Interviewer: The target is a DUF1871 domain-containing protein from Bacillales.

Target sequence: MEEYILVKSIIDEWDPIGLLGLGCPDDEYLPEIRDIVALLPHAKSVDELALRIRQVFIKWFEEFLSIEKCYPVALKIWEAAKKT

Starting antibody Fv, with heavy (HC) and light (LC) chains each numbered sequentially: VH: EVQLLESGGGLVQPGGSLRLSCAASGFDIIKRKMSWVRQAPGKGLEWVSSIGRGEGSTYYADSVKGRFTISRDNSKNTLYLQMNSLRAEDTAVYYCARHDYGFGRGYNYFDVWGQGTTVTVSS VL: QAVLTQPASLSASPGASASLTCTLRSGISVGGYHIYWYQQKPGSPPQYLLRYKSDSNKQQGSGVPSRFSGSKDASANAGILLISGLQSEDEADYYCMIQQSASWVFGGGTKLTVL

Modelled complex:
Amino acid sequence: MEEYILVKSIIDEWDPIGLLGLGCPDDEYLPEIRDIVALLPHAKSVDELALRIRQVFIKWFEEFLSIEKCYPVALKIWEAAKKT
Amino acid sequence: EVQLLESGGGLVQPGGSLRLSCAASGFDIIKRKMSWVRQAPGKGLEWVSSIGRGEGSTYYADSVKGRFTISRDNSKNTLYLQMNSLRAEDTAVYYCARHDYGFGRGYNYFDVWGQGTTVTVSS
Amino acid sequence: QAVLTQPASLSASPGASASLTCTLRSGISVGGYHIYWYQQKPGSPPQYLLRYKSDSNKQQGSGVPSRFSGSKDASANAGILLISGLQSEDEADYYCMIQQSASWVFGGGTKLTVL
């Protein structure tokens, strides 16, 4: 499975800003997904991945996002990436 | 302090071309979905085109699809609308608009508008 | 059939209330949509007023007075903008809007006149 497709499916299901719930086009999280895919090979743990996902979303949306909201999605991405 | 300033409007003949610009200040244009919305004289508002955040997708109203192209130059913090094959019904004030998003509430609206630039298509 | 229908004009006296309607066409239900409202005064761009989906999911625009509020009339399949305590500066054109997928659809606008 291509890492982009993998990360995209997990981020879109998560939909933390609610953009896809509006019926928006399926590329609404493109900037975040690209950044997450680029950092994924360099993350050393689920905890680090969660922090980096948080930083990516804060960078693009410039708004608070708690680490607690990022941990479950980081685990999904981490576990899925290990199967590929 | 957030501002949008449109330019490039004018008088043009049917079949002609025009490029509108929208200079953004007070925020990074790459971080927001941006739109063009127009208003014909004495008429209501009509959404024309949008461009997604980052290098996101472009979208067009059916009335302009194939004739208009939305783009931006992130190094100049500027949005563009290239208008080709212009028609009389394209005569309008063209507004540049920025989108705002809700925190997990699933909404999306135009929070900042420019002053508009006028396009007149007439023989 | 227009997706959103608004009455072309409405008049009300200072201090009274005005109720502006935004009716969705048959085939789509008001319950599923955020209804966005914009005010436009002559010679100026539109300004965002507020959004309403439900009493627990609504948002007042920055600096918009609390006398502006949103609601819905499900039996009429309509969004409602209520303006109470009308002031002369409320005289303007008012537009409703919804998002449909990648498109934004406006109503035709209502010209509100304050006597």

Designer: Every structure and binding effect here is computed rather than measured.

Interviewer: Imagine a design that differs from the start only by HC E55L. How does its affinity compare?

Designer: Its predicted affinity is far lower. HC Glu55, in CDR-H2, forms a salt bridge with target Arg34, which leucine cannot do. Losing the charge is a plausible cause, though the design has no reliable pose to inspect. The start remains the parent sequence.

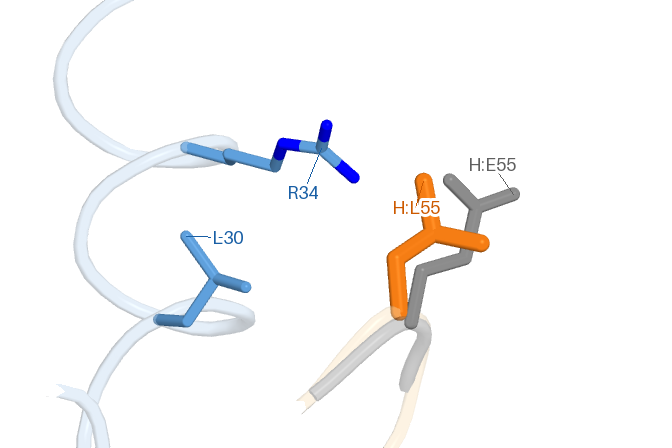
HC E55L is overlaid on the parent pose near target Leu30 and Arg34, with the old side chain gray, the new one orange and target residues blue. Only one of the repeated predictions is pictured each time, with dashes for its possible hydrogen bonds; a bond that most other predictions lack is treated as absent in the text.

Interviewer: Would HC K33N, G102L and G106W with LC Q99M help or hurt?

Designer: They are predicted to hurt. In the parent sequence, HC Lys33 pairs with target Glu28, LC Gln99 rests against target Leu22, and both CDR-H3 glycines graze target Ile17. Removing a charge or crowding the loop could be responsible, but the new binding geometry is uncertain.

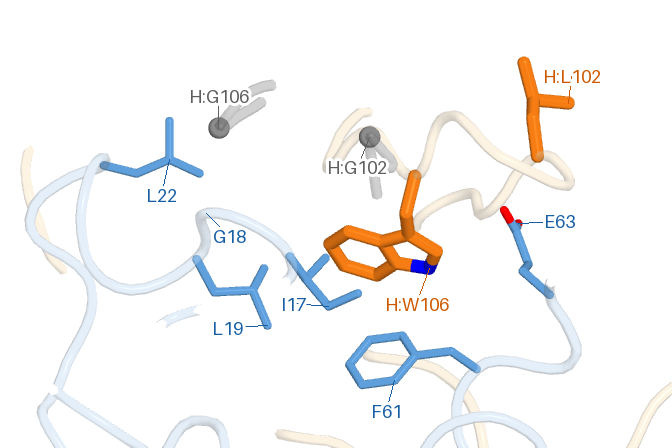
HC G106W and G102L are overlaid on the parent pose near target Ile17, Gly18, Leu22 and Glu63.

Interviewer: Can I order HC K31M, E55Y, Y59R and R105A together without worrying about losing binding?

Designer: No, binding is expected to drop. This removes the charges that pair HC Lys31 with target Glu62 and HC Glu55 with target Arg34. It also replaces HC Tyr59, which lies against target Pro25 and hydrogen-bonds to Asp27, and the more peripheral HC Arg105. No dependable pose emerges, and I cannot single out one substitution.

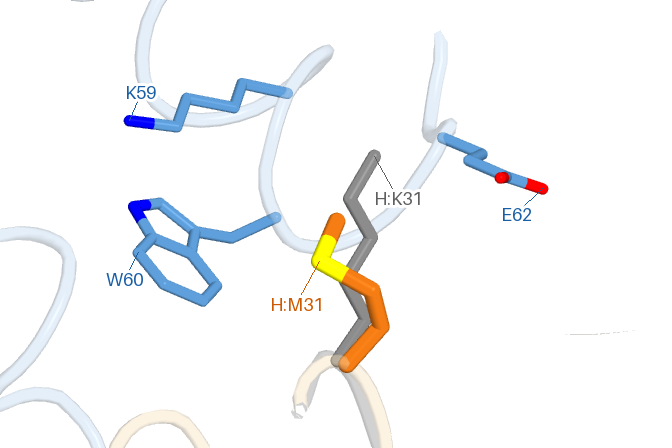
HC K31M is shown with target Lys59, Trp60 and Glu62.

Interviewer: Quick question: does HC R105M make it bind better?

Designer: No, predicted binding stays about the same. Arginine and methionine both just brush target Ile17 from CDR-H3, so the charge seems to contribute little in this parent sequence. HC Arg105 stays.

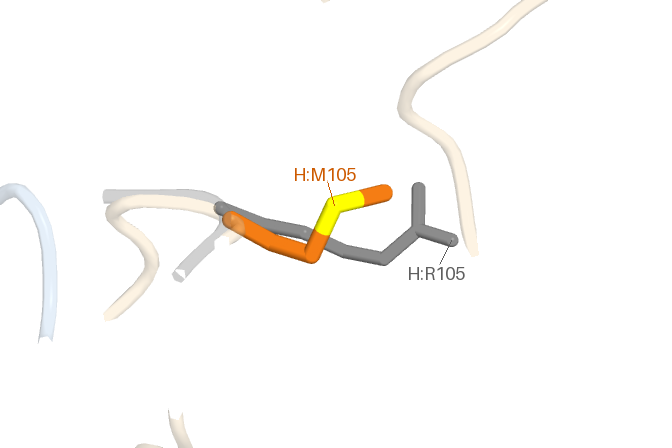
HC R105M is shown with no target residue close enough to draw.

Interviewer: Does combining HC K33R, E55D and G104Y with LC G32S cost us anything?

Designer: No, it gains predicted binding and becomes the parent sequence. HC Arg33, in CDR-H1, keeps the salt bridge to target Glu28 and adds packing against Pro25. Where HC Gly104 only skims the surface, tyrosine hydrogen-bonds to target Trp14, makes a backbone hydrogen bond with Pro16, and lies against Pro16, Leu65 and Lys69.

Neither HC Asp55 nor LC Ser32 has a lasting contact, and LC Ser101 loses its hydrogen bond to target Gly23. The added packing may outweigh the losses, but the credit belongs to the group.

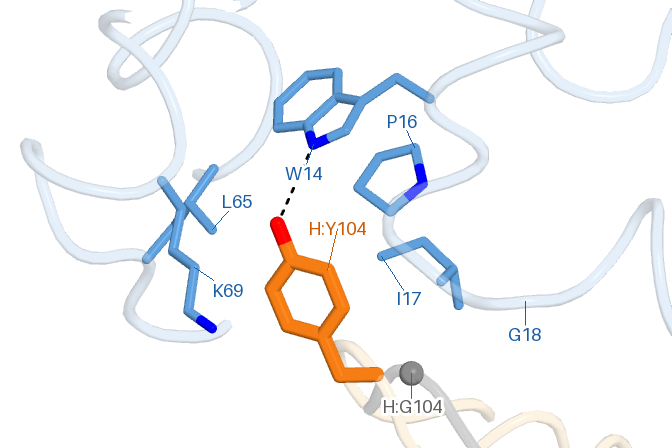
HC G104Y is shown with target Trp14, Pro16, Leu65 and Lys69.

Interviewer: Picture that parent sequence with HC R33N, Y59H, G102S and R105N. How does affinity compare?

Designer: It is computed to be much lower. HC Asn33 offers target Glu28 a hydrogen bond in place of a salt bridge and no longer reaches Pro25. HC His59 keeps its packing on target Pro25, HC Ser102 adds a hydrogen bond to target Glu63, and HC Asn105 stays marginal. HC Tyr101 also slips off target Leu19. I suspect the lost charge pair, though this design does not isolate it.

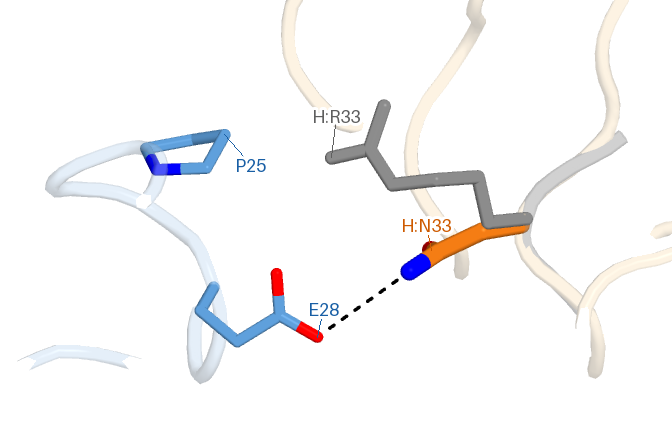
HC R33N is shown with target Pro25 and Glu28.

Interviewer: Would HC Y101W help or hurt the interaction?

Designer: It hurts in the prediction. HC Tyr101, in CDR-H3, sits against target Ile17, Leu19 and Phe61 and hydrogen-bonds to Glu28. Tryptophan loses both the Leu19 contact and that bond, although HC Phe103 picks up target Pro16. The larger ring appears to fit this hydrophobic patch less well.

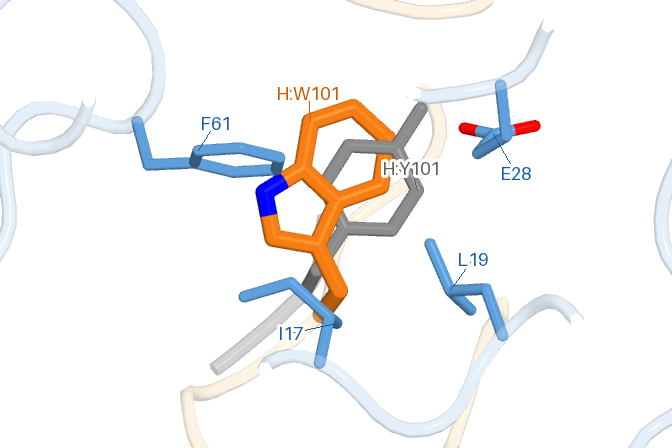
HC Y101W is shown with target Ile17, Leu19, Glu28 and Phe61.

Interviewer: Can I order HC R33Y and count on keeping binding?

Designer: No, predicted binding drops sharply. Tyrosine touches and hydrogen-bonds to target Glu28, but arginine's salt bridge and its packing on target Pro25 disappear. HC Tyr104 also loses target Leu65. A neutral hydrogen-bond donor seems a poor replacement for a positive charge facing this carboxylate.

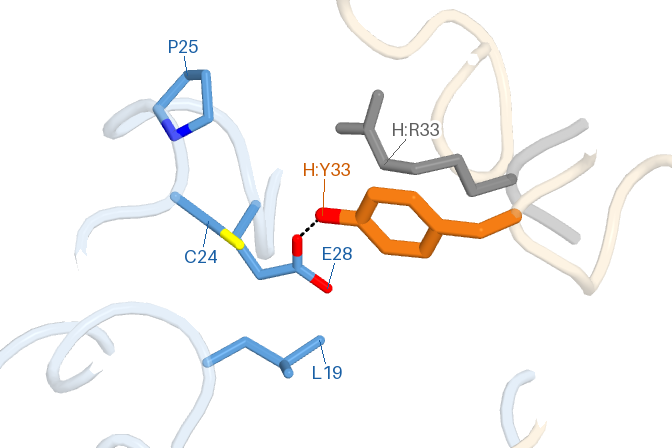
HC R33Y is shown with target Leu19, Cys24, Pro25 and Glu28.

Interviewer: Does HC Y101L make it bind better?

Designer: No, it is modelled to bind worse. Leucine keeps target Phe61 but gives up Ile17, Leu19 and Glu28. Its neighbours loosen too: HC Phe103 leaves target Phe57, and HC Tyr104 loses target Leu65 and the backbone bond to Pro16. New hydrogen bonds from HC Tyr59 and LC Gln99 do not compensate. Hydrophobicity alone is apparently insufficient without tyrosine's shape and reach.

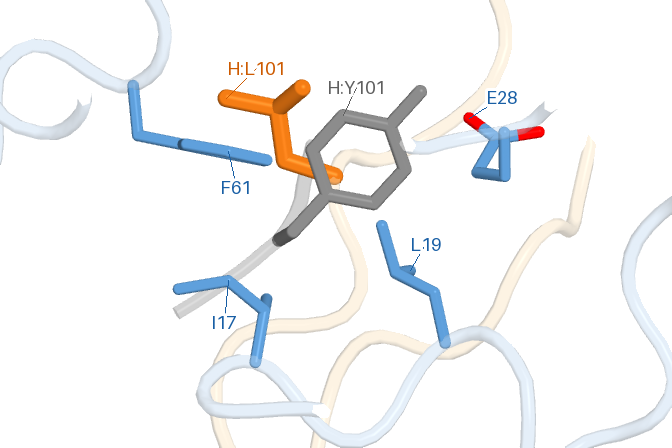
HC Y101L is shown with target Ile17, Leu19, Glu28 and Phe61.

Interviewer: Does HC Y109D cost us anything in binding?

Designer: No, it brings a large predicted gain and becomes the parent sequence. Neither residue at this CDR-H3 position makes steady contact with the target. Elsewhere, HC Arg32 gains a salt bridge to target Glu62, HC Asp55 settles against target Arg34, and HC Tyr101 trades target Phe61 for Cys24. HC Phe103 loses target Phe64, and HC Tyr104 loses its backbone bond to target Pro16.

The effect may be indirect, through loop shape or overall charge, but the contacts do not clearly explain its size.

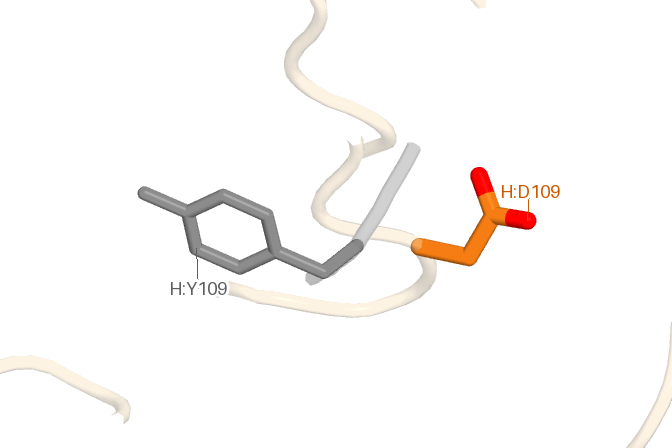
HC Y109D is shown with no target residue close enough to draw.

Interviewer: Imagine changing this parent sequence only by HC Y104M. How does affinity compare?

Designer: Predicted affinity is comparable. HC Tyr104 now lies against target Glu63 and hydrogen-bonds to it through its own backbone. Methionine does both, which may explain the tolerance, although HC Asp55 and HC Phe103 each lose some packing. Tyrosine stays.

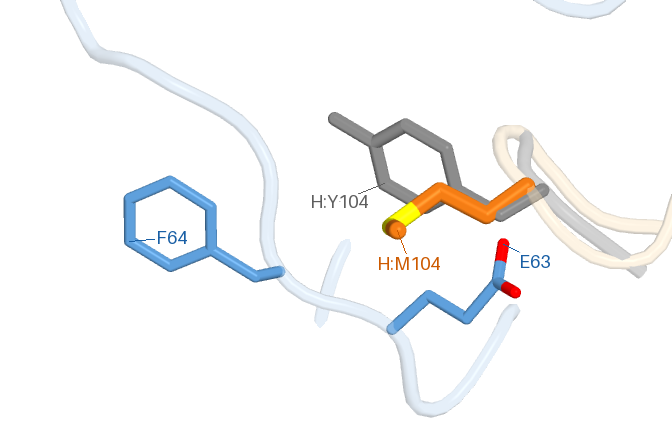
HC Y104M is shown with target Glu63 and Phe64.

Interviewer: Would HC R33Y help or hurt with HC Asp109 in place?

Designer: It is predicted to hurt badly. Tyrosine again replaces the salt bridge to target Glu28 with neutral contacts and loses Pro25. HC Asp55 also disengages from target Arg34, and HC Tyr101 from target Cys24. The same result in two parent sequences strengthens the case for a positive charge here.

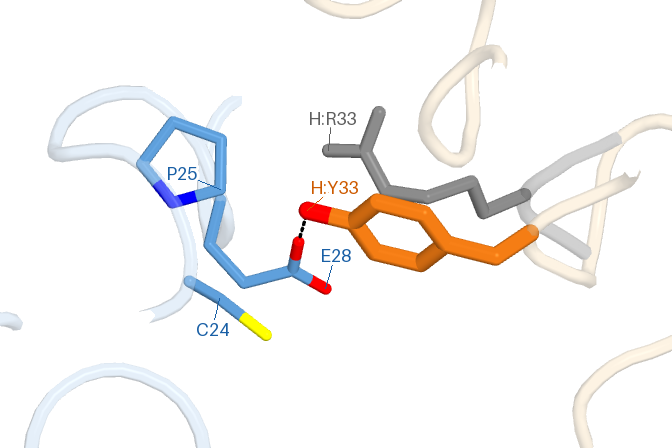
HC R33Y is shown with target Cys24, Pro25 and Glu28.

Interviewer: Can I order LC Q99L without worrying about binding?

Designer: No, binding is expected to fall. LC Gln99, in CDR-L3, hydrogen-bonds to the backbone of target Gly23. Leucine nestles against target Gly23 and Cys24 but cannot make that bond, suggesting that this backbone prefers a polar partner. HC Tyr101 regains target Phe61, but the salt bridges from HC Arg32 and HC Asp55 vanish, which may add to the cost.

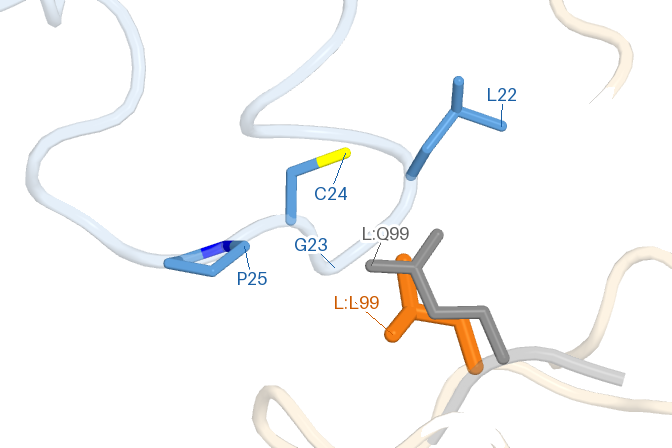
LC Q99L is shown with target Leu22, Gly23, Cys24 and Pro25.

Interviewer: Do HC R53L, D55H and G56L with LC S101D make it bind better?

Designer: No, predicted binding is far worse. In the parent sequence, HC Arg53 in CDR-H2 forms salt bridges with target Glu28 and Glu32 and lies against Pro31 and Phe61, while HC Asp55 pairs with target Arg34. The substitutions remove both charges, add bulk at HC Gly56 beside target Asp27 and Leu30, and put an acid near target Gly23 and Pro25. Any of these could matter, and the design cannot be placed on the target with confidence.

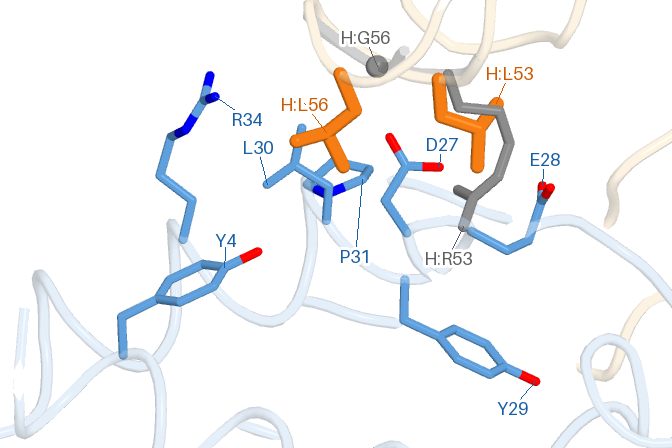
HC R53L and G56L are overlaid on the parent pose near target Asp27, Glu28, Leu30, Pro31 and Arg34.

Interviewer: Does HC Y104W cost us anything?

Designer: No, computed binding holds. Tryptophan keeps tyrosine's contacts with target Glu63 and adds a hydrogen bond to the backbone of Phe64, while HC Asp55 loses its packing on target Arg34. The extra bond brings no evident net benefit, so the parent sequence is unchanged.

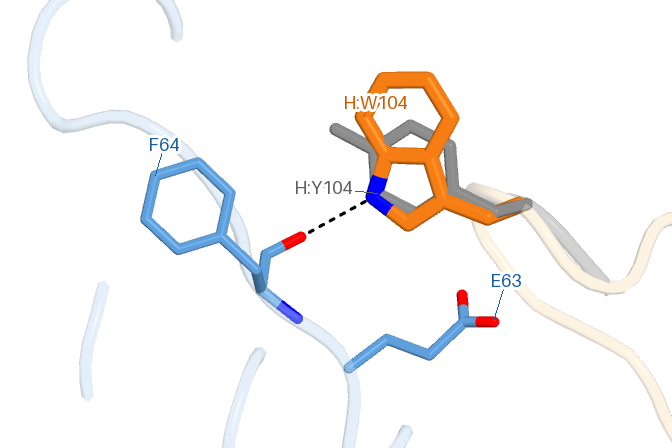
HC Y104W is shown with target Glu63 and Phe64.

Interviewer: Suppose the only difference is HC G54Y. How does affinity compare?

Designer: It is predicted to be lower. HC Gly54, in CDR-H2, scarcely reaches target Pro31 and Trp60. Tyrosine presses against both and against target Arg34, to which it also hydrogen-bonds, while HC Asp55 loses its packing there. The added contacts do not explain a decline. Perhaps the loop needs glycine's flexibility.

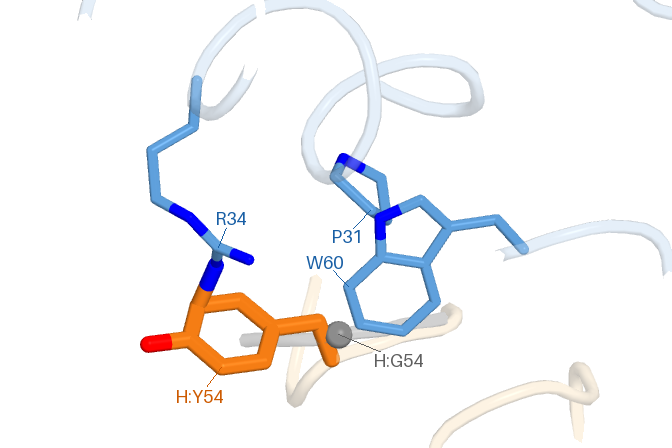
HC G54Y is shown with target Pro31, Arg34 and Trp60.

Interviewer: Would HC Y104N help or hurt?

Designer: Neither, according to the prediction. Asparagine gives up the packing against target Glu63 but retains the backbone hydrogen bond. Together with methionine and tryptophan, this suggests that the side chain matters little in this parent sequence, which keeps its tyrosine.

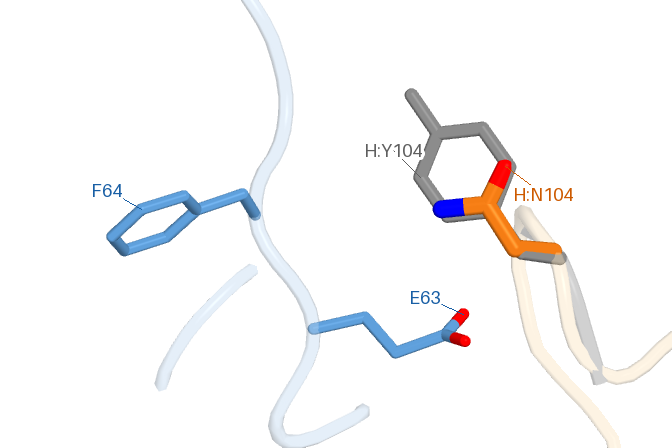
HC Y104N is shown with target Glu63 and Phe64.

Interviewer: Can I order HC K31I, Y59F, Y101H and F103S together without losing binding?

Designer: No, expect a steep drop in predicted binding. HC Ile31 keeps its packing but loses the salt bridge to target Glu62 and the bond to the backbone of target Lys59. HC Arg32 loses its salt bridge too. HC Phe59 lacks the hydroxyl that bonds to target Asp27, and HC His101 touches target Phe61 instead of Leu19 and Cys24.

HC Ser103 gives up phenylalanine's broad contact with target Pro16, Ile17, Phe57, Phe61, Glu63 and Leu65. Polar and hydrophobic contacts go together, so their shares of the loss are unknown.

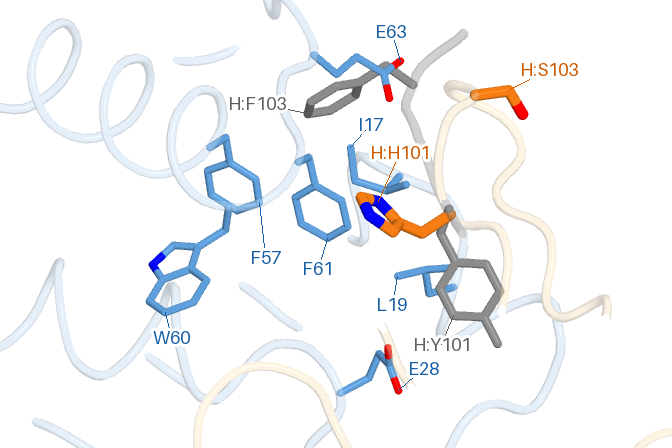
HC F103S and Y101H are shown with target Ile17, Leu19, Phe57, Phe61 and Glu63.

Interviewer: Which design comes out best overall?

Designer: The one carrying HC K33R, E55D, G104Y and Y109D with LC G32S. It is predicted to bind far better than the start, and its interface is modelled with confidence.

Its sequence is: VH: EVQLLESGGGLVQPGGSLRLSCAASGFDIIKRRMSWVRQAPGKGLEWVSSIGRGDGSTYYADSVKGRFTISRDNSKNTLYLQMNSLRAEDTAVYYCARHDYGFYRGYNDFDVWGQGTTVTVSS VL: QAVLTQPASLSASPGASASLTCTLRSGISVGSYHIYWYQQKPGSPPQYLLRYKSDSNKQQGSGVPSRFSGSKDASANAGILLISGLQSEDEADYYCMIQQSASWVFGGGTKLTVL

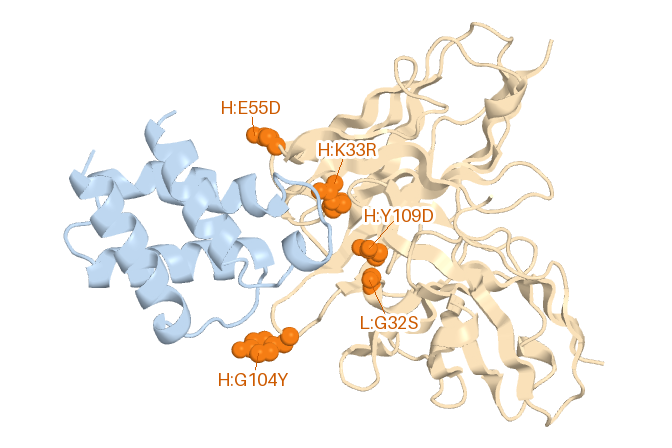
The final complex shows the target in pale blue and the binder in pale orange, with side chains that differ from the start as orange spheres.

Interviewer: What does this target want from a binder?

Designer: The predictions favor positive charges facing its acidic residues. The clearest case is HC Arg33 opposite target Glu28. HC Arg53 pairs with target Glu28 and Glu32, and HC Lys31 and HC Arg32 with target Glu62, though no design isolates those roles. Near target Arg34, they favor an acid at HC position 55.

For the hydrophobic patch, they favor HC Tyr101 against target Leu19, a contact missing with every replacement there. The final model also spreads the aromatic rings of HC Phe103 and HC Tyr107 over this patch. Polar partners complete the interface: LC Gln99 for the backbone of target Gly23, and HC Ser57 and HC Tyr59 for target Asp27.

Away from direct contact, aspartate is strongly favored over tyrosine at HC position 109. With it in place, HC position 104 accepts varied side chains. HC Arg105 forms a salt bridge with target Glu63 in the final model, so its earlier tolerance may not carry over. The predictions argue against neutralizing HC position 33 or 55, replacing HC Tyr101, putting a bulky ring at HC Gly54, or trading the hydrogen bond of LC Gln99 for hydrophobic packing.